The target was a bacterial lectin.

Target sequence: MNNVSSWSGKVYTDNPLGTSTEIEVQAGQYLTVLAKGWAKYGKEEYAIISPQGRIPRYSTDLRLSKSSLLVVINDIFQPVEGYLYKWLVPVSGVVKIVFSDNPDMYTDNTGFFDVEIYIED

Starting minibinder sequence: QRLTRAEIDRRVAMYSALSEATREIQRRYRRLNAGEGADPSKRMSEAEVRRLMDEAERRLERRYLQ

Predicted structure:
């Protein structure tokens, strides 16, 4: 199939508005999202995060393990968790990739993930 | 034409393998830095995590994409 639309870019973890790909998808298309890299969610040495989640320091820290990246299309928020393969798009709209954090926690974040997106019918 | 279906599938396989490698690095970090009786001189630094993740990425890109 030679009609695959694509996008790649960096998604910075200190941006609560996320990164708009400016690619519009239609409901019923399939979206593949690939993410890699690591970033910091705090100044502490252990505060390392990847698209797969936090790197746990202690067992008690594991309760906060969560997906760090979301695909956002209008009001739909879909976790990526490192990669998302041929996810059936439920609504039409412009694709954004957002690093998920509490609103007041973005000031300690540094770094980015490399993200690739492929859209297929 | 940027990528074929086969090329996309190879990249997906690479990212799946990279996810497993990343989780192994996370487990190593936890074992060395938080384990009972952990030796402070053997703690894994942030720089070592970065290096190991970068190495895994290069190795897997070579295996799956070239």
């Amino acid at each position: 199939m030679n009609n695959v639309s694509s996008w790649s870019g960096k998604v910075y973890t200190d941006n609560p508005l996320g990164t708009s790909t400016e690619i519009e998808v239609q409901a019923g298309q399939y979206l593949t999202v690939l993410a890699k890299g690591w970033a910091k969610y705090g100044k502490e040495e252990y505060a390392i995060i990847s698209p797969q989640g936090r790197i746990p320091r202690y067992s008690t820290d594991l309760r906060l393990s969560k997906s760090s990246l979301l695909v956002v299309i209008n009001d739909i928020f879909q976790p990526v968790e490192g990669y998302l393969y041929k996810w059936l798009v439920p609504v039409s709209g412009v694709v954004k990739i957002v690093f998920s954090d509490n609103p007041d926690m973005y000031t300690d974040n540094t770094g980015f993930f490399d993200v690739e997106i492929y859209i297929e019918d | 034409q940027r990528l074929t279906r086969a090329e996309i599938d190879r990249r997906v396989a690479m990212y799946s393998a990279l996810s497993e490698a990343t989780r192994e690095i996370q487990r190593r970090y936890r074992r060395l830095n938080a384990g009972e009786g952990a030796d402070p001189s053997k703690r894994m630094s942030e720089a070592e995590v970065r290096r190991l993740m970068d190495e895994a990425e290069r190795r897997l890109e070579r295996r799956y994409l070239q």

All structures and binding outcomes described here were predicted by computation, and none was measured in an assay.

## Candidate 1: S45A and V49T

The substitutions S45A and V49T left predicted binding about the same as for the starting design, the first incumbent. In the binder's loop, Ala45 only grazed target Glu45, as serine had. On its second helix, Thr49 kept valine's contact with target Ile48, probably because the two side chains share a branched shape.

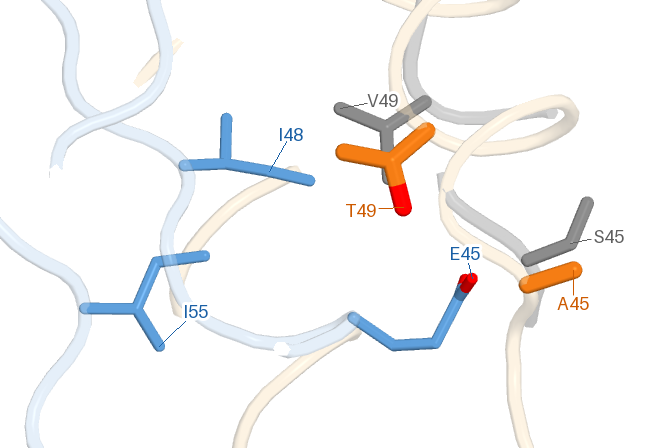
V49T and S45A, with old side chains in gray, new ones in orange, and target Glu45, Ile48 and Ile55 in blue. Here and below, any dashes link polar atoms that lie close in one sampled model; the text counts only contacts that most of the models share.

## Candidate 2: R5K and S45I

With R5K and S45I, predicted affinity was essentially unchanged. Arg5, on the binder's first helix, had formed a salt bridge with target Glu120. The shorter lysine lost it while staying near the like charge of target Lys86, and binder Ile45 made no lasting contact. That bridge therefore seemed to contribute little.

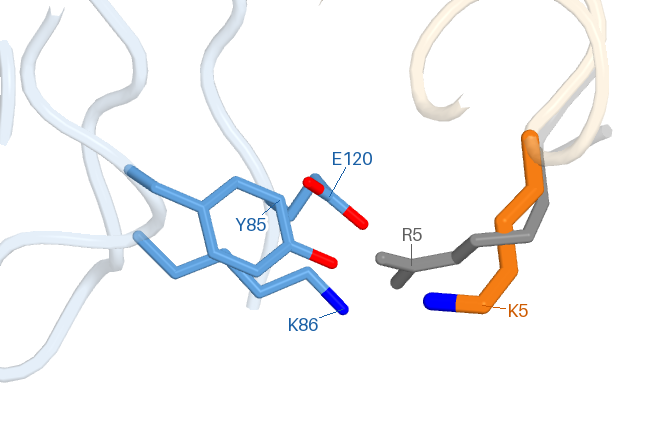
R5K beside target Tyr85, Lys86 and Glu120.

## Candidate 3: R2D and T22Q

The candidate carrying R2D and T22Q was predicted to bind more weakly. Thr22, on the binder's first helix, had rested against target Gln52, whereas the longer glutamine hydrogen-bonded to the backbone of target Gly37. Binder Asp2 only brushed target Val4 and Ser6. The new bond may have been a poor trade for close packing, though neither substitution was tested alone.

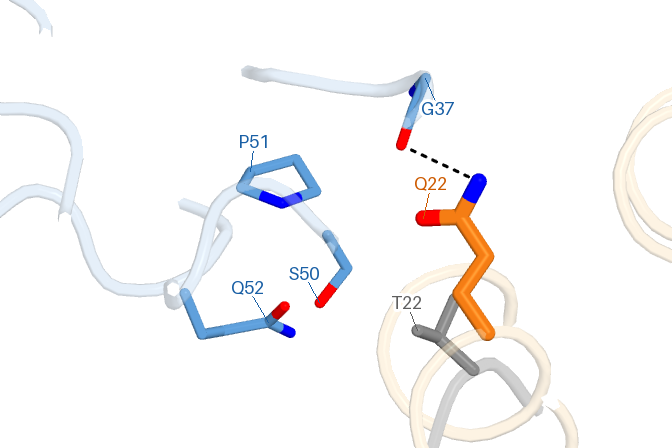
T22Q with target Gly37, Ser50, Pro51 and Gln52.

## Candidate 4: L18V and R23M

Predicted affinity fell with L18V and R23M, both on the first helix. Binder Val18 still lay against target Lys36, but Met23 contacted target Ile55 where arginine had met Gln52. Binder Gln26 also lost its hydrogen bonds to target Ser50 and the Gly53 backbone, so disruption of this polar patch was a plausible cause.

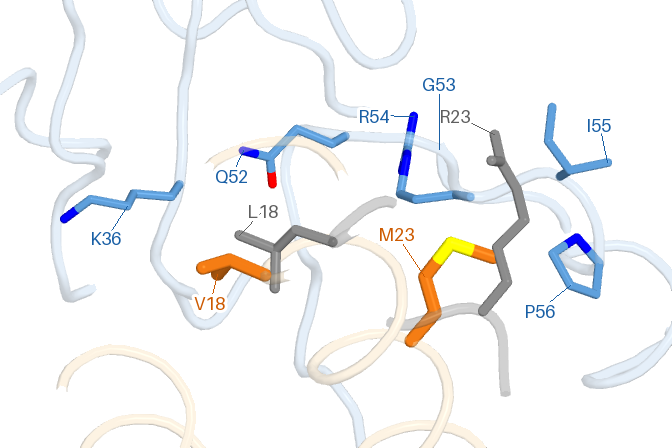
R23M and L18V near target Lys36, Gln52, Gly53 and Ile55.

## Candidate 5: I8P and E46D

Combining I8P with E46D made no appreciable difference to predicted binding. Proline, early in the first helix, gave up isoleucine's contacts with target Val4 and Tyr118. Binder Asp46 lost a backbone hydrogen bond but preserved the salt bridge to target Lys40. New contacts from binder Arg23 to target Gly53 and Ile55 may have offset the losses.

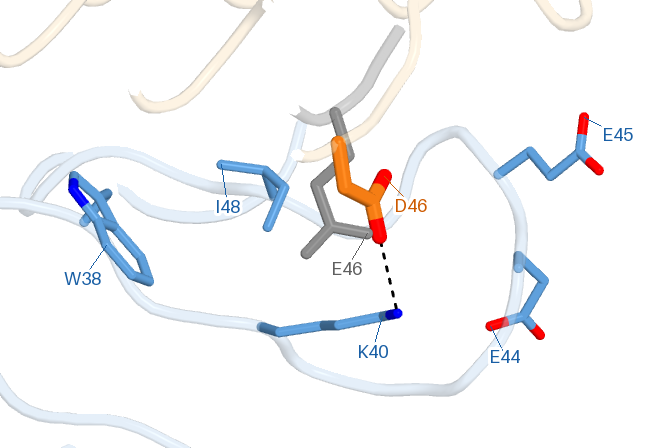
E46D among target Trp38, Lys40, Glu45 and Ile48.

## Candidate 6: S45D and E57N

Predicted affinity held steady with S45D and E57N. Binder Asp45 brought a negative charge close to target Glu45. On the second helix, Asn57 replaced a salt bridge to target Lys36 with a hydrogen bond, while binder Glu61 formed its own bridge to that lysine, perhaps compensating.

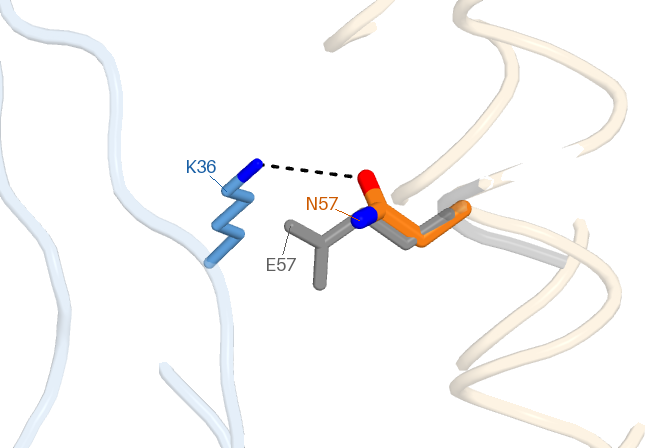
E57N next to target Lys36.

## Candidate 7: Q1W and Y15E

Q1W and Y15E together greatly reduced predicted binding. The candidate could not be placed reliably on the target, so only the old contacts offered clues. Binder Gln1 had made no stable contact, whereas Tyr15 had nestled against target Leu34, Ala35, Lys36 and Glu116, hydrogen-bonding to the last. Glutamate presumably removed the ring's packing and brought a repelling charge toward target Glu116.

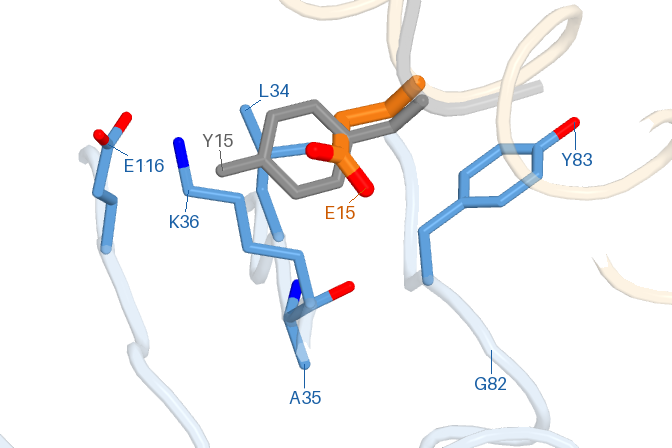
Y15E with target Leu34, Ala35, Lys36 and Glu116.

## Candidate 8: Q1K and M44S

After Q1K and M44S, predicted binding was effectively unchanged. Both positions lay in binder loops and had no persistent contact with the target before or after, which probably explained their tolerance of different chemistry.

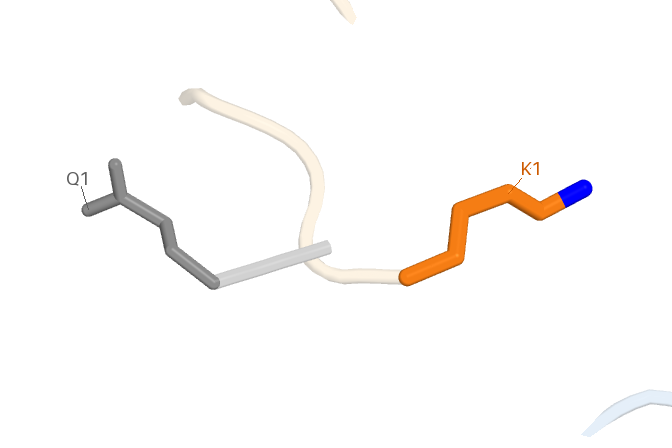
Q1K, with the old binder laid onto the new pose and no target residue near enough to draw.

## Candidate 9: L18K and V49T

Predicted affinity fell sharply with L18K and V49T. Binder Leu18 had leaned on target Lys36, and lysine in its place set two positive charges side by side. The salt bridge from binder Glu57 to that target lysine also disappeared. Since binder Thr49 still touched target Ile48 and had been tolerated in candidate 1, repulsion at position 18 was the likelier cause.

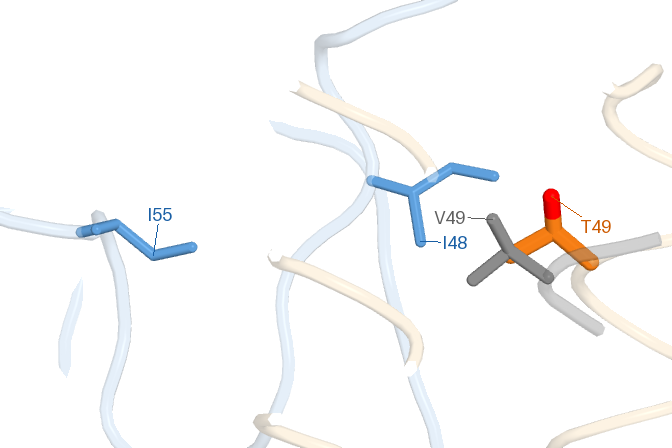
V49T beside target Ile48 and Ile55.

## Candidate 10: R11I and S19N

The first-helix substitutions R11I and S19N decreased predicted affinity. Binder Ile11 exchanged a salt bridge with target Glu116 for nonpolar contact with target Leu34. Binder Asn19 bonded to the backbone of target Gly82, abandoning serine's hydrogen bond to target Gln52. Either lost polar link could have mattered.

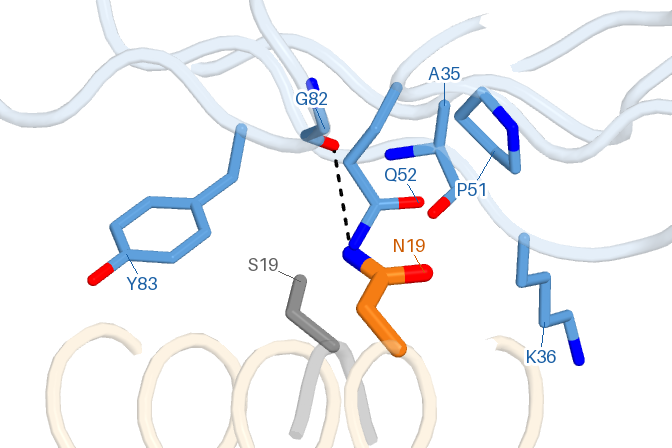
S19N near target Gln52, Gly82 and Tyr83.

## Candidate 11: S19D and E36K

With S19D and E36K, the binder was predicted to bind more tightly. Its Asp19 kept serine's hydrogen bond and packing with target Gln52 and also reached target Tyr83. The binder's new Lys36, in a loop, stayed clear of the target, as glutamate had.

Elsewhere, binder Arg23 gained a hydrogen bond to the backbone of target Glu81, binder Asp54 gained one to target Trp38, and binder Glu61 formed a salt bridge with target Lys36. Aspartate, a short hydrogen-bond acceptor, plausibly suited the site, although the loop's charge reversal could also have helped. This candidate became the incumbent, and both substitutions were carried forward.

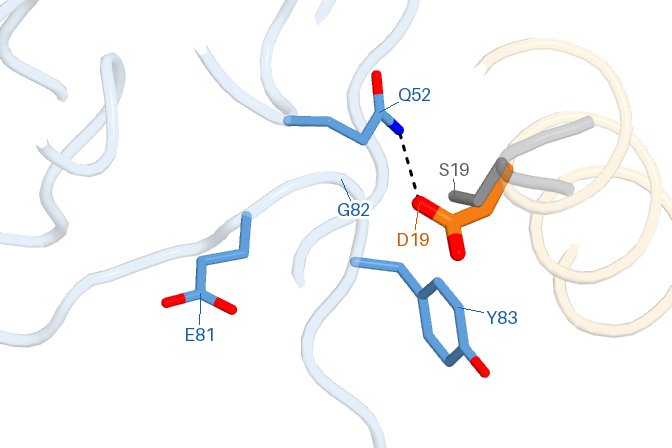
S19D with target Gln52, Glu81, Gly82 and Tyr83.

## Candidate 12: D9E and M53Y

Adding D9E and M53Y to the new incumbent left predicted affinity about level. Binder Glu9 hydrogen-bonded to target Tyr85, which aspartate had only skimmed. Binder Tyr53 retained methionine's contact with target Trp38 and bonded to the target's Gly37 backbone. However, the binder shifted, losing contacts from its Asp19, Thr22 and Arg23, so gains and losses may have cancelled.

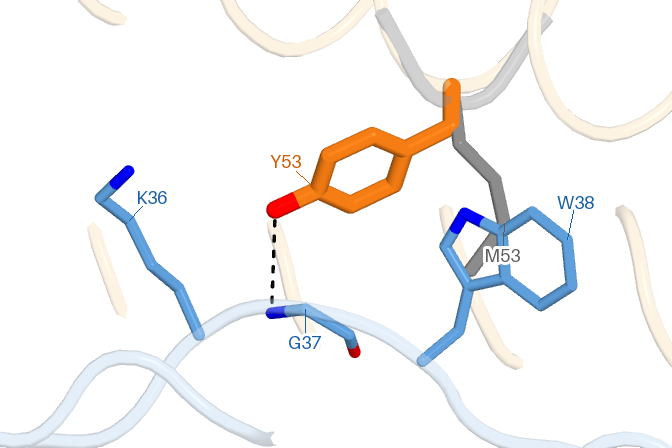
M53Y by target Lys36, Gly37 and Trp38, with the old binder laid onto the new pose.

## Candidate 13: M14F and R30L

M14F and R30L, both on the first helix, reduced predicted binding. Position 14 engaged the target with neither side chain. Binder Leu30 touched target Tyr46, Ile55 and Arg57 in place of Pro56. The pose moved, and binder Asp19, Thr22 and Arg23 each lost a contact, but candidate 12 had tolerated those same losses, so the contacts did not fully explain the decline.

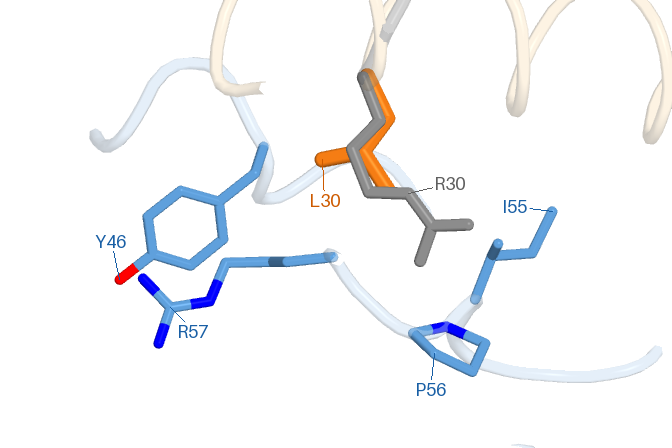
R30L among target Tyr46, Ile55, Pro56 and Arg57, with the old binder superimposed on the new pose.

## Candidate 14: T4Q and E57Y

Predicted affinity decreased with T4Q and E57Y. Binder Gln4 lost only a glancing contact with target Asn2. Binder Tyr57 still lay against target Lys36 but could not form glutamate's salt bridge, and the bridge from binder Glu61 vanished too. Unlike in candidate 6, neither acid was left paired with that lysine, a likely reason for the drop.

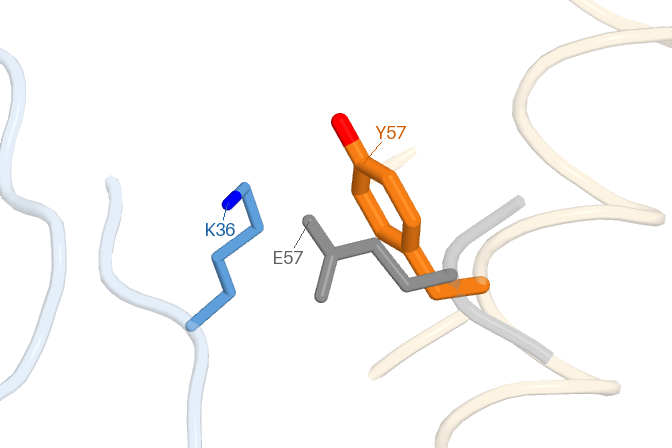
E57Y alongside target Lys36.

## Candidate 15: R23N and R50M

The candidate with R23N and R50M was predicted to bind far more weakly. Binder Arg23 had reached both target Gln52 and the Glu81 backbone, and the short asparagine held neither. Its binder neighbours Asp19, Thr22 and Gln26 also lost contacts. Binder Met50 maintained arginine's contact with target Trp38, so suspicion fell mainly on position 23, though the pairing left this unproven.

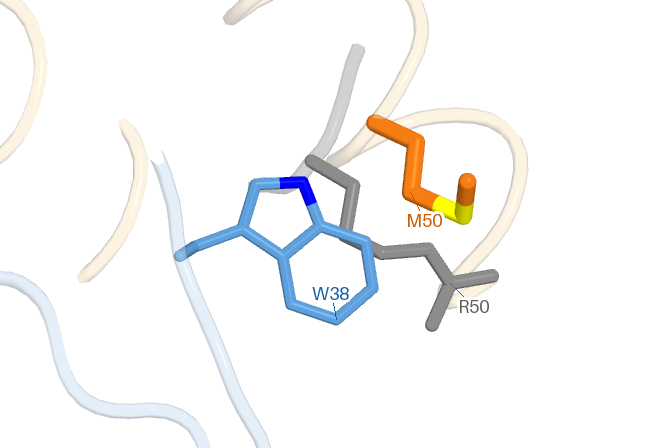
R50M next to target Trp38.

## Candidate 16: R2K and Y15W

R2K and Y15W produced little change in predicted binding. Binder Lys2 made no sustained contact. Binder Trp15 covered the same patch as tyrosine, target Leu34, Ala35, Lys36 and Glu116, with its hydrogen bond now going to the Ala35 backbone. Alongside candidate 7, this suggested that an aromatic ring mattered more here than a particular hydrogen bond.

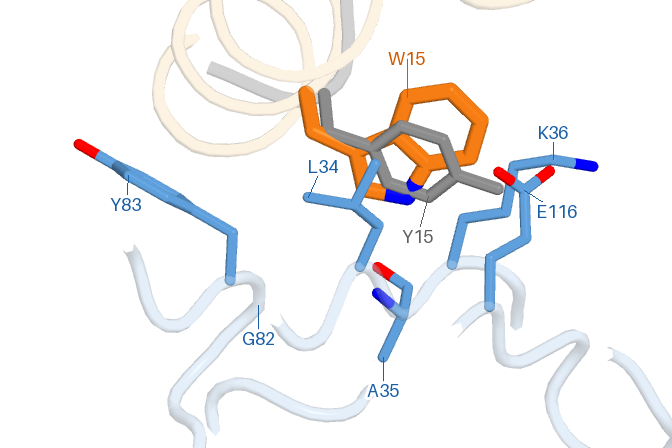
Y15W against target Leu34, Ala35, Lys36 and Glu116.

## Candidate 17: L18F and R23Q

Predicted affinity dropped steeply with L18F and R23Q. Binder Phe18 stayed against target Lys36, although binder Glu61 lost its bridge to that residue. Binder Gln23 scarcely reached target Gln52 and lacked the bond to the Glu81 backbone. Each replacement of binder Arg23 had accompanied weaker predicted binding, hinting that its length and charge mattered, though phenylalanine's bulk may also have hurt.

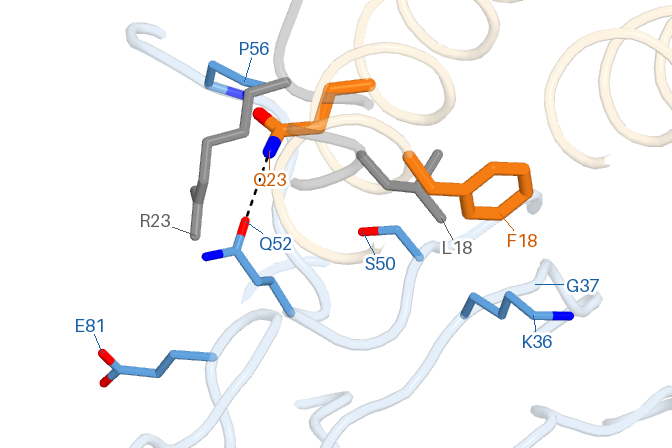
R23Q and L18F with target Lys36, Gln52 and Glu81.

## Candidate 18: T22Q and A34Y

Pairing T22Q with A34Y reduced predicted binding. Binder Gln22 replaced threonine's packing against target Gln52 with a hydrogen bond. Binder Tyr34 spread across target Pro56 through Ser59 and bonded to the Arg57 backbone, where alanine had touched only Tyr58. These added contacts did not explain the result, but T22Q had also appeared in candidate 3, suggesting that the compact threonine fitted better.

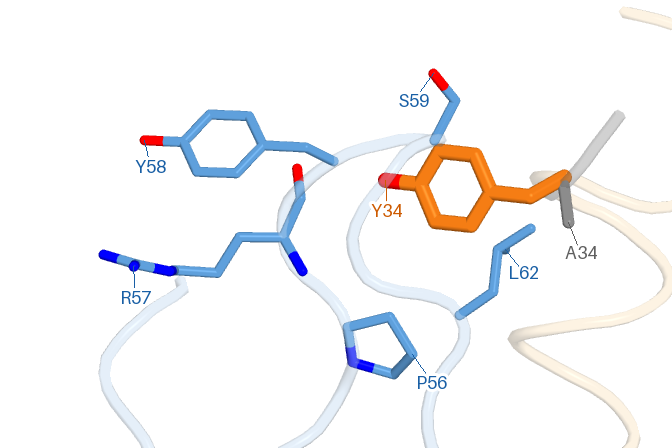
A34Y near target Pro56, Arg57, Tyr58 and Ser59, with the old binder laid onto the new pose.

## Candidate 19: R50W and M53S

Predicted affinity rose with the second-helix substitutions R50W and M53S. Binder Trp50 contacted target Ile48 as well as Trp38, and binder Ser53 added a hydrogen bond to that target tryptophan while still lying against it. From the first helix, binder Thr22, Ile25 and Gln26 now closed around the same ring, although binder Arg23 and Asp54 each lost a hydrogen bond.

The small serine may have made room for target Trp38 between the helices while the new aromatic side chain helped cover it. Neither substitution was isolated, and both were carried forward.

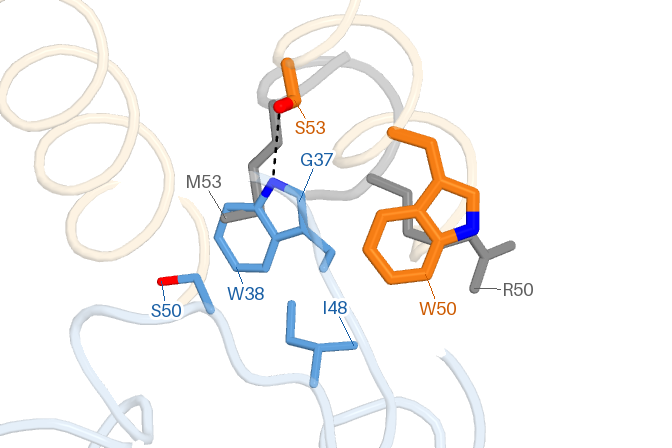
R50W and M53S with target Gly37, Trp38, Ile48 and Ser50.

## The final design and what the target favored

Candidate 19 was the best design overall. It carried S19D, E36K, R50W and M53S, had a confidently modelled interface, and was predicted to bind far more tightly than the starting design.

Final sequence: QRLTRAEIDRRVAMYSALDEATREIQRRYRRLNAGKGADPSKRMSEAEVWRLSDEAERRLERRYLQ

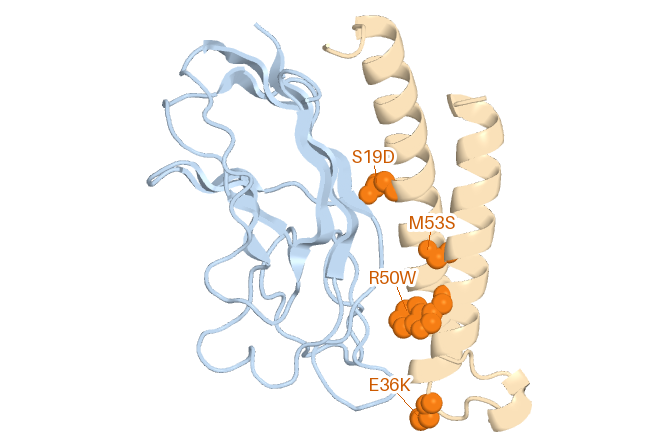
The whole final complex, with the target in pale blue, the binder in pale orange and side chains that differ from the start as orange spheres.

Along the binder's first helix, the predictions favored tyrosine or tryptophan at position 15, over target Leu34 to Lys36, and leucine at 18, against target Lys36. Around target Gln52, they favored aspartate at 19, compact threonine at 22 and long, positive arginine at 23, with binder Gln26 bonding to target Ser50 and Gly53.

On the second helix, they favored a large aromatic at 50 paired with a small polar residue at 53 to enclose target Trp38. Either acid served at 46, facing target Lys40, and an acid at 57 or 61 appeared useful for target Lys36.

Because substitutions came in pairs, these preferences remained inferences. The predictions argued against an acid at binder position 15, a positive charge at 18, glutamine at 22, shorter neutral side chains at 23, and leaving target Lys36 without an acidic partner.